Engineer: The target is ribosome hibernation promoting factor from an unclassified member of the Planctomycetota.

Target sequence: MNLQLTCRYGELSDAVREYATRKAERLERRFDGIHGVEMILGVEGGKPKVEIIVSAVRGQKCVAGVTHEDLFGAIDLVVDKIDRQLKRLKDRLHEHHGKRPEPPAQTEE

Starting binder, 76 residues: NKREKTAEELIKLQARLREIRKARSVKKAKEFIKELKEHFDESTFDVTVLIISAMVFIKELRKEYAAKGGGNPEDN

A model of the two together, with the target as the first chain:
Amino acid sequence: MNLQLTCRYGELSDAVREYATRKAERLERRFDGIHGVEMILGVEGGKPKVEIIVSAVRGQKCVAGVTHEDLFGAIDLVVDKIDRQLKRLKDRLHEHHGKRPEPPAQTEE
Amino acid sequence: NKREKTAEELIKLQARLREIRKARSVKKAKEFIKELKEHFDESTFDVTVLIISAMVFIKELRKEYAAKGGGNPEDN
């Protein structure tokens, strides 16, 4: 999996890296067609803020952000938001594929 | 050299900050910041976020007391 963790202040501890990686790997296990996950960790209003950008097939992207009292809580909530967006994307792609017109038959003379 | 935290330690530190906010205690927030700087690596994001959060809490509480025209939050 192509996971990119970015933070505004210093470096992430091993504990946070491991937790974020496990959550991102869960997304990849649940959804085919994820090309990359970027997680951006910062602070807003004195509280942890976490944003996720998922790059998926057909040029699709899912983006969510959460500010929360706890860093692990922010990671949990933002991953849940992304999971819901990916579920909707998956459902739309399957629905639209099933309705694709059949190409015209080729005829040679 | 200061130690990198485990996930359990981070959870406990976050809980301490929540209790300090509930108590509305500038004194405890200052002590928390001092302990973080003394025992943990300030260069890690986890610790930096906790310090910033405590500092913002102190600033907001002082602003609240100044707006009310009374009280000294330093006594909490």

All the structures and binding outcomes discussed here are computed; none has been measured.

The starting design is the first incumbent. The first candidate carries Glu60Lys, in the binder's third helix, where Glu60 has no steady contact with the target. Can this mutation be regarded as beneficial for engagement of the target?

Analyst: No, it is predicted to be inconsequential, and the incumbent stays. Lys60 finds no steady target contact either. Reversing a charge that far from the interface probably gives the target little to respond to.

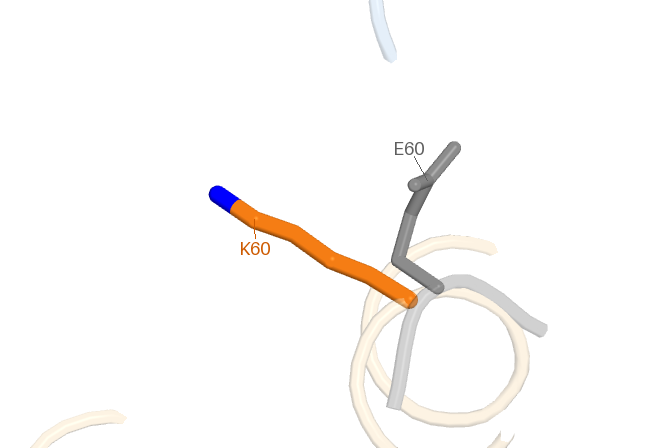
Close-up of Glu60Lys, with the old side chain in gray and the new one in orange; no target residue is close enough to be drawn in blue. Here and below, any dashes link polar atoms that lie close in one sampled model; the text counts only contacts that most of the models share.

Engineer: Next is Thr48Leu, also in helix 3. Thr48 packs against the target's Tyr9. Does the mutation undermine what the incumbent already does well?

Analyst: No, it is predicted to build on it, and this candidate becomes the incumbent. Leu48 still packs against Tyr9, while the binder's Ile52 now also reaches the target's Val43. Glu4 no longer sits close to the like-charged Asp14 of the target. A likely reason is that leucine offers the tyrosine ring a larger, greasier surface than threonine does.

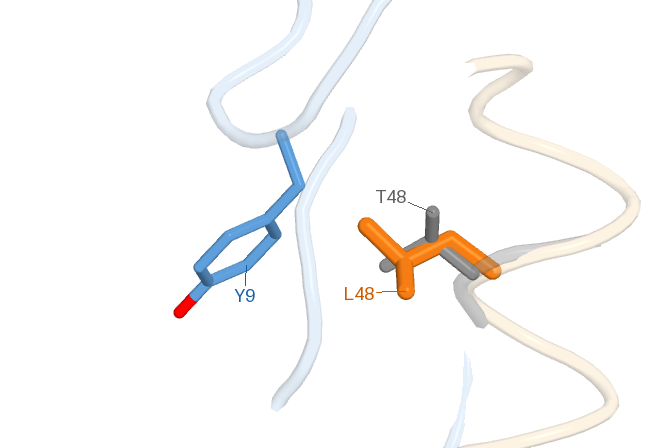
Close-up of Thr48Leu with the target's Tyr9.

Engineer: Now Phe45Lys, at the start of helix 3. Phe45 packs on the target's Cys7, Tyr9, Leu12, Leu41, Gly42 and Leu71, and its backbone hydrogen-bonds with the backbone of Glu11. Is it true that the mutation would leave binding unaffected?

Analyst: No, predicted binding drops, and by a large margin. The incumbent stays. The model no longer settles on a way to dock the binder, so there are no new contacts to read. The inference is that a charged lysine is a poor stand-in for an aromatic ring in a mostly nonpolar pocket.

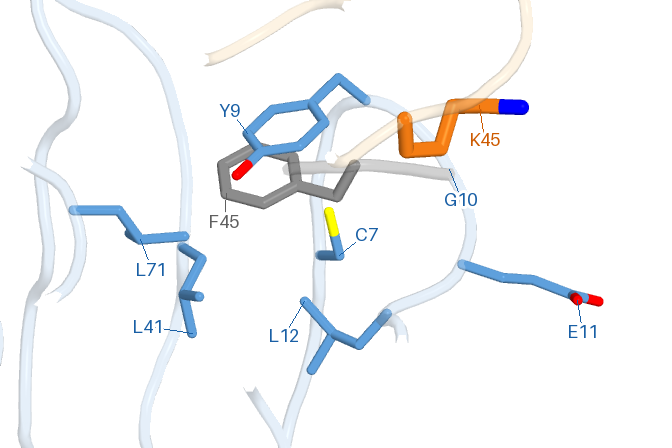
Close-up of Phe45Lys with the target's Cys7, Tyr9, Gly10, Glu11, Leu12, Leu41 and Leu71.

Engineer: The next candidate combines Lys5Thr, Phe45Leu and Asp46Ala. Lys5, in the loop before helix 1, only grazes the target's Ala15. Phe45 fills the pocket just described. Asp46, beside it, hydrogen-bonds to the target's Ser13 and packs on Val16. Can the trio be regarded as beneficial?

Analyst: No, it is predicted to be strongly detrimental, and the incumbent is kept. The docking becomes too uncertain to assign contacts. The trio shrinks the side chain at 45 and removes the polar group at 46, and either loss could plausibly hurt. Nothing here separates them.

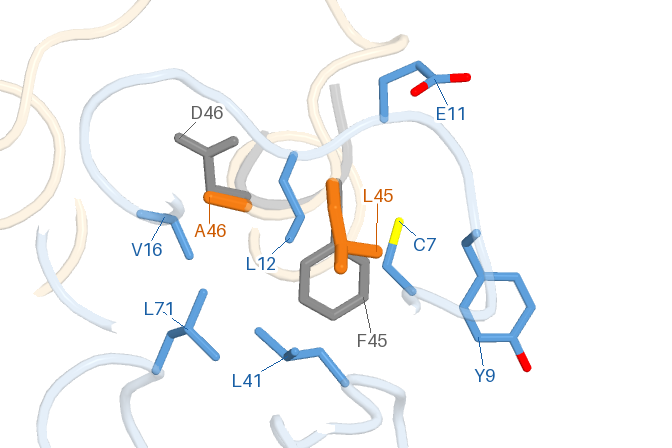
Close-up of Phe45Leu and Asp46Ala, laid onto the earlier design's pose, with the target's Cys7, Tyr9, Glu11, Leu12, Val16, Leu41 and Leu71.

Engineer: Then Ala7Lys, Leu10Tyr and Leu48Phe together. Ala7 and Leu10, on helix 1, both pack against the target's Phe72, and Leu48 lies against Tyr9. Does this undermine what the incumbent does well?

Analyst: Yes, the prediction is that it undermines it, plainly though not drastically. The incumbent remains. Lys7 packs on the target's Ala15 but comes near Arg22, another positive charge. Tyr10 makes only slight contact with Ser13, and Phe48 keeps Tyr9. Elsewhere, the binder's Ile11 loses Phe72, Gln14 loses a hydrogen bond to the backbone of Leu71, and Asp46 loses Val16. The likely cost is the weakened nonpolar packing around Phe72, though the three mutations cannot be judged singly.

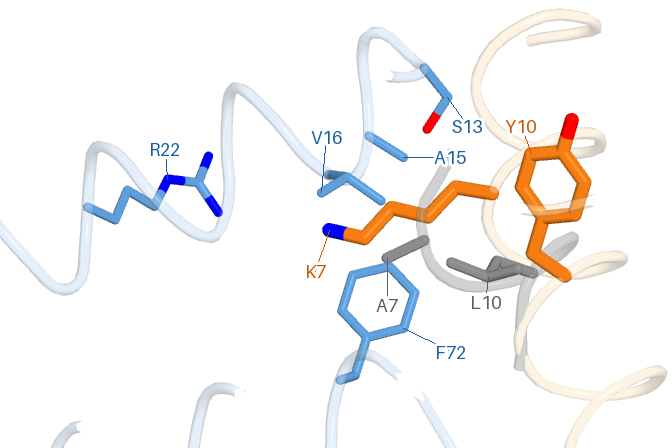
Close-up of Leu10Tyr and Ala7Lys with the target's Ser13, Ala15, Val16, Arg22 and Phe72.

Engineer: The same stretch again, with Lys5Pro, Ala7Met and Leu10Phe. As before, Lys5 grazes Ala15, while Ala7 and Leu10 rest on Phe72. Is it true that this trio would leave binding unaffected?

Analyst: No, binding is predicted to rise, and this candidate becomes the incumbent. Met7 now packs on the target's Ala15, Glu18, Tyr19 and Phe72, and Phe10 on Leu71 and Phe72. Pro5 still only grazes Ala15. Glu4 gains contact with Ser13 and a hydrogen bond to the backbone of Asp14, despite sitting near that residue's like charge. Bigger nonpolar side chains at 7 and 10 probably cover more of this greasy patch, but the trio shares the credit.

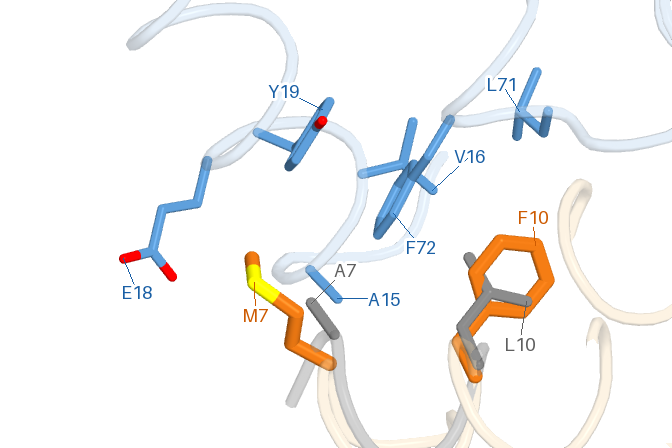
Close-up of Ala7Met and Leu10Phe with the target's Ala15, Val16, Glu18, Tyr19, Leu71 and Phe72.

Engineer: Pro5Trp, Val49Met and Glu60Lys come next. Pro5 touches Ala15 lightly, Val49 in helix 3 packs on the target's Val43 and Pro48, and Glu60 touches nothing steadily. Can this combination be regarded as beneficial?

Analyst: No, the computed effect is heavily detrimental, so the incumbent stands. No dependable placement on the target survives. Tryptophan at 5 and methionine at 49 are both bulkier than what they replace, and crowding is one possible cause. The group does not show which mutation is responsible.

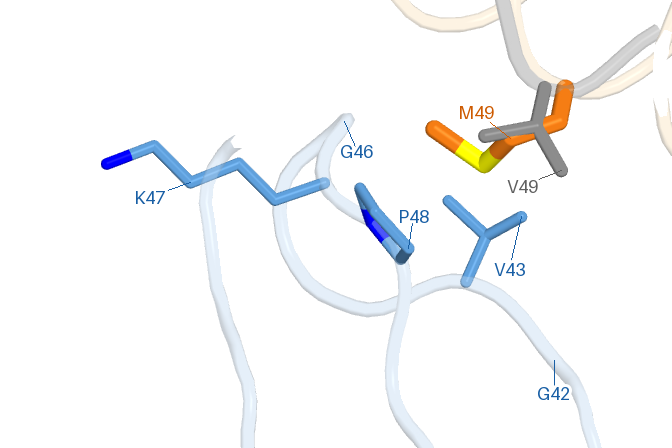
Close-up of Val49Met with the target's Gly42, Val43, Gly46, Lys47 and Pro48.

Engineer: The next candidate has Arg21Met, Val49Thr and Ile52Leu. Arg21, on helix 1, forms a salt bridge with the target's Glu69. Val49 packs on Val43 and Pro48, and Ile52 on Val43. Does this undermine what the incumbent does well?

Analyst: Yes, it is predicted to undermine it badly, and the incumbent is retained. Met21 hardly contacts Glu69, Thr49 keeps only Pro48, and Leu52 still reaches Val43. The binder's Phe45 gains Val43 and Asp46 gains packing on Ser13, but Arg18 no longer packs on Asp70. Losing the positive charge opposite Glu69 is a plausible cause, though the other two changes may contribute.

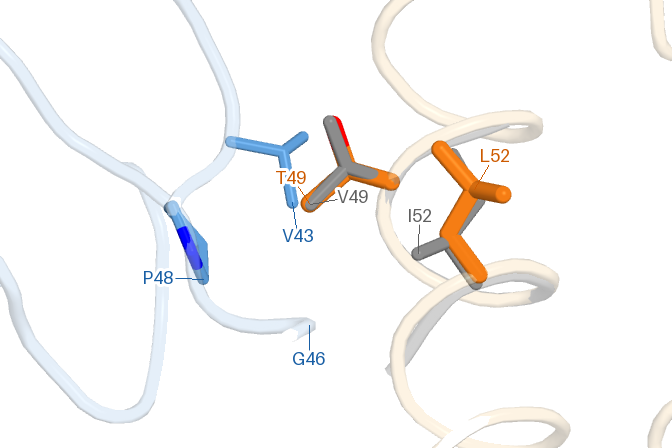
Close-up of Val49Thr and Ile52Leu with the target's Val43, Gly46 and Pro48.

Engineer: Now Glu4Asp, Phe45Lys and Leu48Ile. Glu4 packs on Ser13 and hydrogen-bonds to the backbone of Asp14, close to that residue's negative charge. Phe45 still fills its pocket, and Leu48 still packs on Tyr9. Is it true that binding would be unaffected?

Analyst: No, predicted binding drops steeply, and the incumbent holds. The binder has no reliable modelled position on the target. Lysine replacing the aromatic ring at 45 is a likely contributor, since that mutation also fared very badly alone on an earlier incumbent. The parts played by Asp4 and Ile48 are unknown.

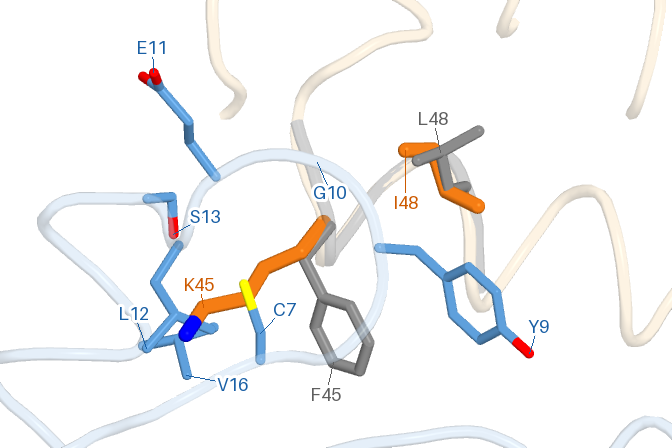
Close-up of Phe45Lys and Leu48Ile, laid onto the earlier design's pose, with the target's Cys7, Tyr9, Gly10, Glu11, Leu12, Ser13 and Val16.

Engineer: Thr6Ser, Thr44Tyr and Phe45Leu follow. Thr6 skims Ala15, Thr44 packs on Ser13, and Phe45 has its usual broad contacts. Can these be regarded as beneficial?

Analyst: No, together they are predicted to be detrimental, by a plain margin, so the incumbent stays. Tyr44 spreads over the target's Glu11, Leu12 and Ser13, and Ser6 still skims Ala15. Leu45 keeps Cys7, Leu12, Leu41, Gly42 and the backbone hydrogen bond with Glu11, but loses Tyr9 and Leu71. Glu4 now packs on Asp14 and Ile52 on Gly46, while Gln14 loses a hydrogen bond to the backbone of Phe72 and Arg18 its packing on Asp70. The smaller side chain at 45 may explain part of the decline.

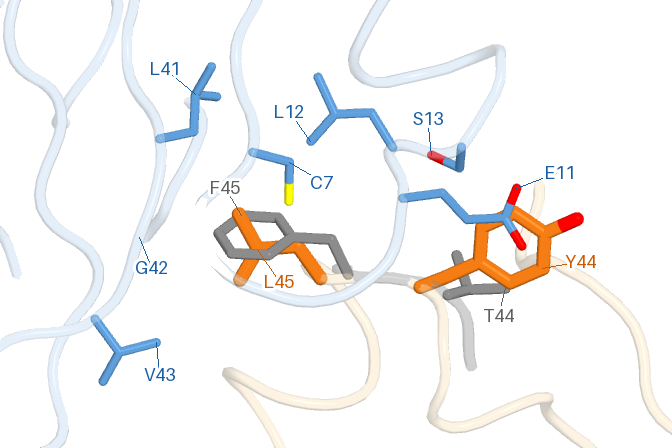
Close-up of Phe45Leu and Thr44Tyr with the target's Cys7, Glu11, Leu12, Ser13, Leu41, Gly42 and Val43.

Engineer: Phe45Lys alone, this time on the present incumbent. Phe45 still touches Cys7, Tyr9, Leu12, Leu41, Gly42 and Leu71, with its backbone bonded to that of Glu11. Does the mutation undermine what the incumbent does well?

Analyst: Yes, the prediction again has it undermining the interface severely. The incumbent stays. The model cannot place the binder consistently, so lysine's own contacts stay unknown. As before, swapping an aromatic ring for a charge in a largely nonpolar pocket is the simplest explanation.

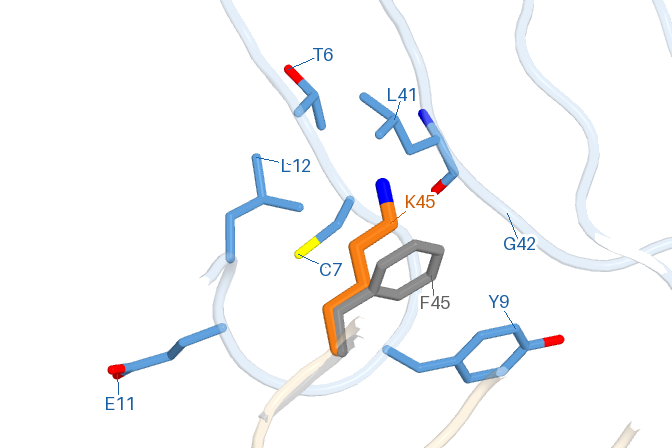
Close-up of Phe45Lys, laid onto the earlier design's pose, with the target's Thr6, Cys7, Tyr9, Glu11, Leu12, Leu41 and Gly42.

Engineer: Phe45Tyr, Leu48Met and Val49Leu are combined next. The old residues cover, in turn, the pocket around Cys7 and Leu41, the ring of Tyr9, and Val43 with Pro48. Is it true that binding would be unaffected?

Analyst: Yes, it is predicted to be essentially unaffected, and the incumbent remains. Tyr45 gives up Tyr9 but adds a hydrogen bond to the backbone of Gly42. Met48 keeps Tyr9, and Leu49 keeps Val43 and Pro48. Gln14 trades its hydrogen bond to the backbone of Phe72 for one to Asp70, while Met7 loses Glu18 and Arg18 its packing on Asp70. All three replacements stay largely nonpolar, which may be why the sum is level.

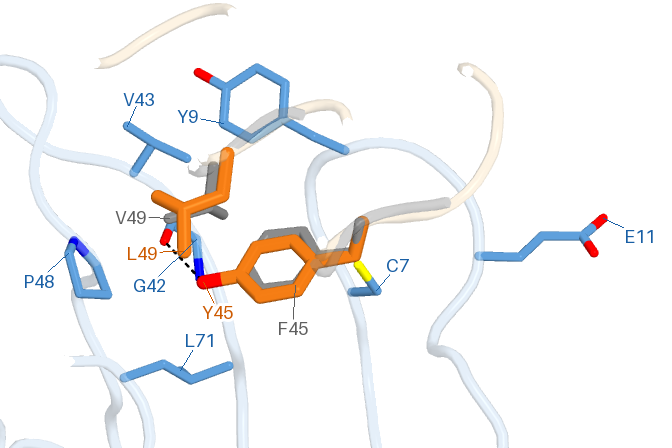
Close-up of Phe45Tyr and Val49Leu with the target's Cys7, Tyr9, Glu11, Gly42, Val43, Pro48 and Leu71.

Engineer: Glu4Gln alone. Glu4 packs on Ser13 and hydrogen-bonds to the backbone of Asp14, with the two negative charges close together. Can it be regarded as beneficial?

Analyst: No, it is predicted to be inconsequential, so the incumbent stays. Gln4 keeps both the packing and the hydrogen bond and removes the like-charge clash. That relief seems to be worth little by itself.

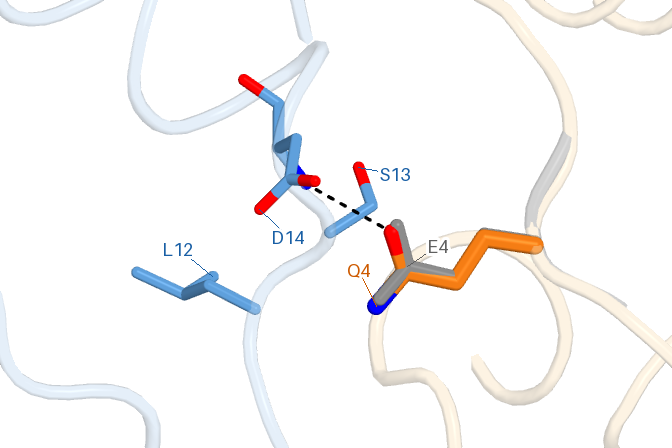
Close-up of Glu4Gln with the target's Leu12, Ser13 and Asp14.

Engineer: Now Glu4Gln with Val26Ile and Phe45Lys. Glu4 and Phe45 have the contacts already described; Val26, in helix 2, has no steady contact with the target. Does this trio undermine what the incumbent does well?

Analyst: No, it is predicted to build on it, and the candidate becomes the incumbent. Gln4 keeps its contacts, and Ile26 still touches nothing steadily. Lys45 packs on Cys7, Gly10 and Leu41 and keeps the backbone bond with Glu11. Phe10 gains Val16, Gln14 gains packing on Phe72, and Arg18 gains Glu69. Against that, Ser43 loses its backbone bond with Glu11, Leu48 loses Tyr9, and Ser53 loses a hydrogen bond to the backbone of Gly46.

Engineer: Lysine at 45 failed alone on that very incumbent. What changed?

Analyst: The contacts don't settle it. Glu4Gln alone was neutral and Val26Ile was never tried alone, so the gain belongs to the combination.

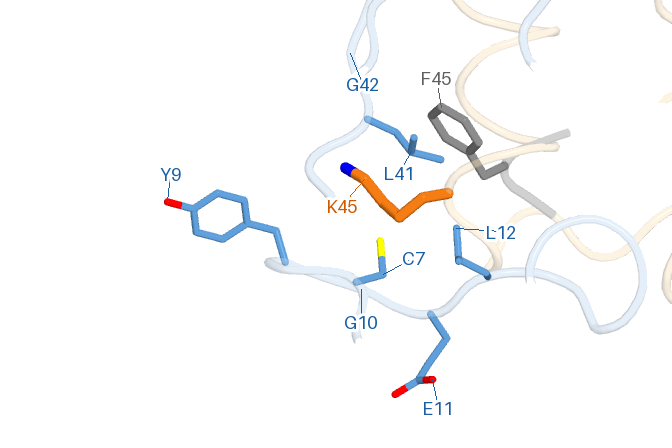
Close-up of Phe45Lys with the target's Cys7, Tyr9, Gly10, Glu11, Leu12, Leu41 and Gly42.

Engineer: On this incumbent, Ser43Lys, Leu48Thr and Glu60Lys. Ser43, in the loop before helix 3, only brushes Glu11; Leu48 and Glu60 have no steady target contact. Is it true that binding would be unaffected?

Analyst: No, predicted binding falls by a large margin, and the incumbent stays. The modelled complex loses its definition. With so little direct contact at these sites, the interface does not explain the fall.

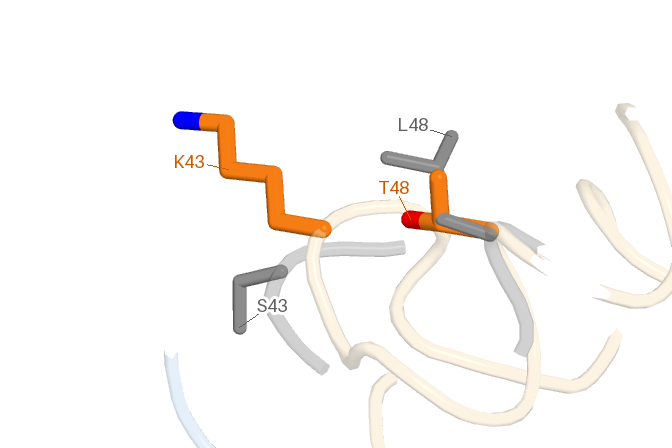
Close-up of Ser43Lys and Leu48Thr, laid onto the earlier design's pose; no target residue is close enough to be drawn.

Engineer: Asp41Pro, Ser43Lys and Glu60Lys next. Asp41, in the same loop, has no steady target contact, nor does Glu60, and Ser43 brushes Glu11. Can the trio be regarded as beneficial?

Analyst: No, it is predicted to be severely detrimental, and the incumbent is kept. Again no trustworthy arrangement emerges. Proline is rigid and may disturb the loop, but its effect is not isolated.

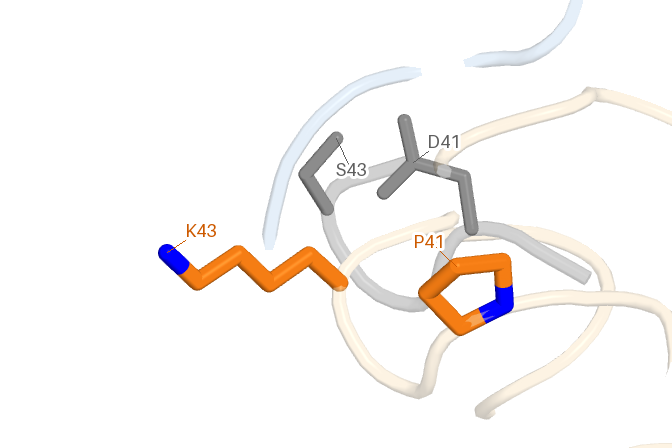
Close-up of Ser43Lys and Asp41Pro; no target residue is close enough to be drawn.

Engineer: Glu60Lys alone, then, at a site still without steady target contact. Does it undermine what the incumbent does well?

Analyst: Yes, by prediction it undermines it greatly, so the incumbent stays. The same mutation was neutral on the starting design, yet here the docking turns uncertain. The contacts offer no reason.

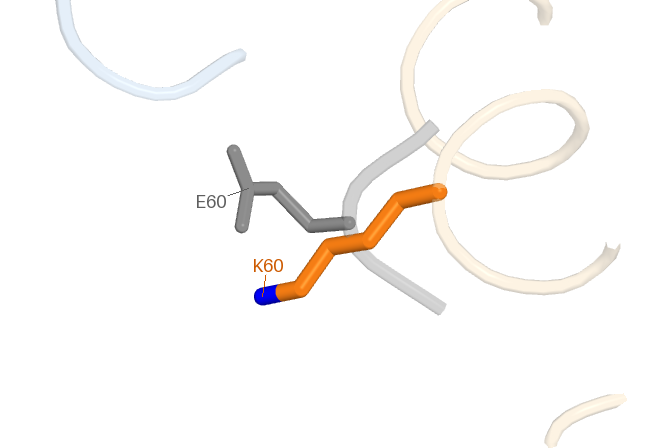
Close-up of Glu60Lys; no target residue is close enough to be drawn.

Engineer: And Leu48Thr alone, with Leu48 no longer in steady contact with the target? Is it true that binding would be unaffected?

Analyst: No, a large drop is predicted, and the incumbent holds. Thr48 has no dependable modelled contacts. Threonine is smaller and more polar, so leucine may matter here for the binder's own packing, but that is only an inference.

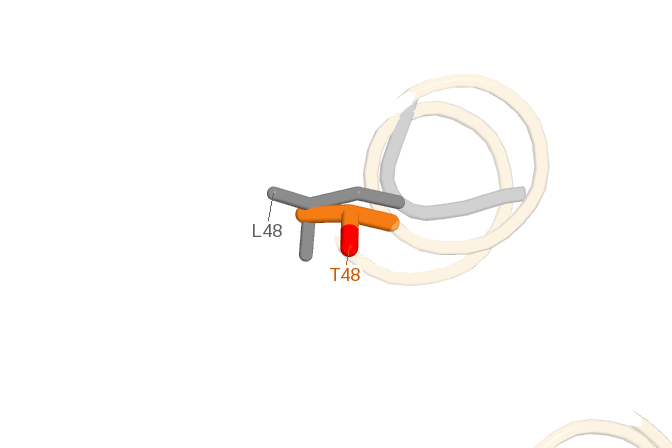
Close-up of Leu48Thr, laid onto the earlier design's pose; no target residue is close enough to be drawn.

Engineer: Asp41Pro, Ser43Lys and Leu48Thr together. Only Ser43 comes near the target, brushing Glu11. Can they be regarded as beneficial?

Analyst: No, they are predicted to be strongly detrimental, and the incumbent stays. No clear docking is recovered. Leu48Thr alone did comparable harm, so it may account for much of this; the other two remain unresolved.

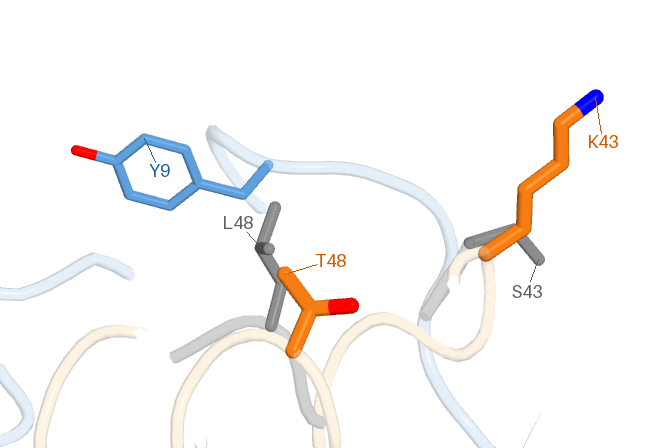
Close-up of Ser43Lys and Leu48Thr with the target's Tyr9.

Engineer: Which design stands at the end?

Analyst: The candidate with Glu4Gln, Val26Ile and Phe45Lys, built on the earlier gains. It is predicted to be far better than the start, with a confidently modelled interface.

Final binder sequence: NKRQPTMEEFIKLQARLREIRKARSIKKAKEFIKELKEHFDESTKDVLVLIISAMVFIKELRKEYAAKGGGNPEDN

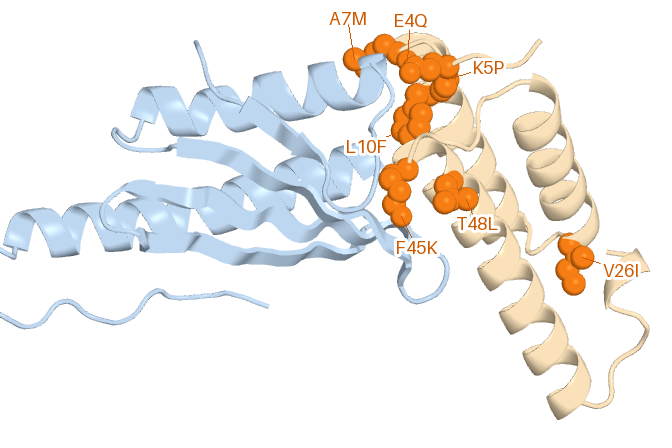
The whole final complex, with the target in pale blue, the binder in pale orange, and the side chains that differ from the start as orange spheres.

Engineer: What does this target want from a binder?

Analyst: The predictions favor a greasy face on helix 1: methionine at 7, phenylalanine at 10 and isoleucine at 11, set against the target's Ala15, Val16, Tyr19, Leu71 and Phe72. Lysine at 7 and tyrosine at 10 came with a loss, though in company. Beside that face, Gln14 and the positively charged Arg18 and Arg21 suit the stretch around Glu69 and Asp70; removing Arg21 was part of a large loss.

At 4, a side chain that can hydrogen-bond to the backbone of Asp14 is enough, and glutamine does as well as glutamate. Asp46 is worth keeping for its hydrogen bonds with Ser13, although alanine there was tried only within a losing group.

Position 45 depends on context. Phenylalanine or tyrosine fits the pocket, leucine appeared only in losing groups, and lysine is predicted to work only alongside Glu4Gln and Val26Ile. At 48, leucine is favored over threonine, even where it no longer touches the target. At 49 and 52, the nonpolar valine and isoleucine serve Val43 and its neighbors.

Finally, distance from the target is no guarantee of safety. Glu60Lys is best avoided in the final design, and changes at 41 and 43 have appeared only in groups that fared badly.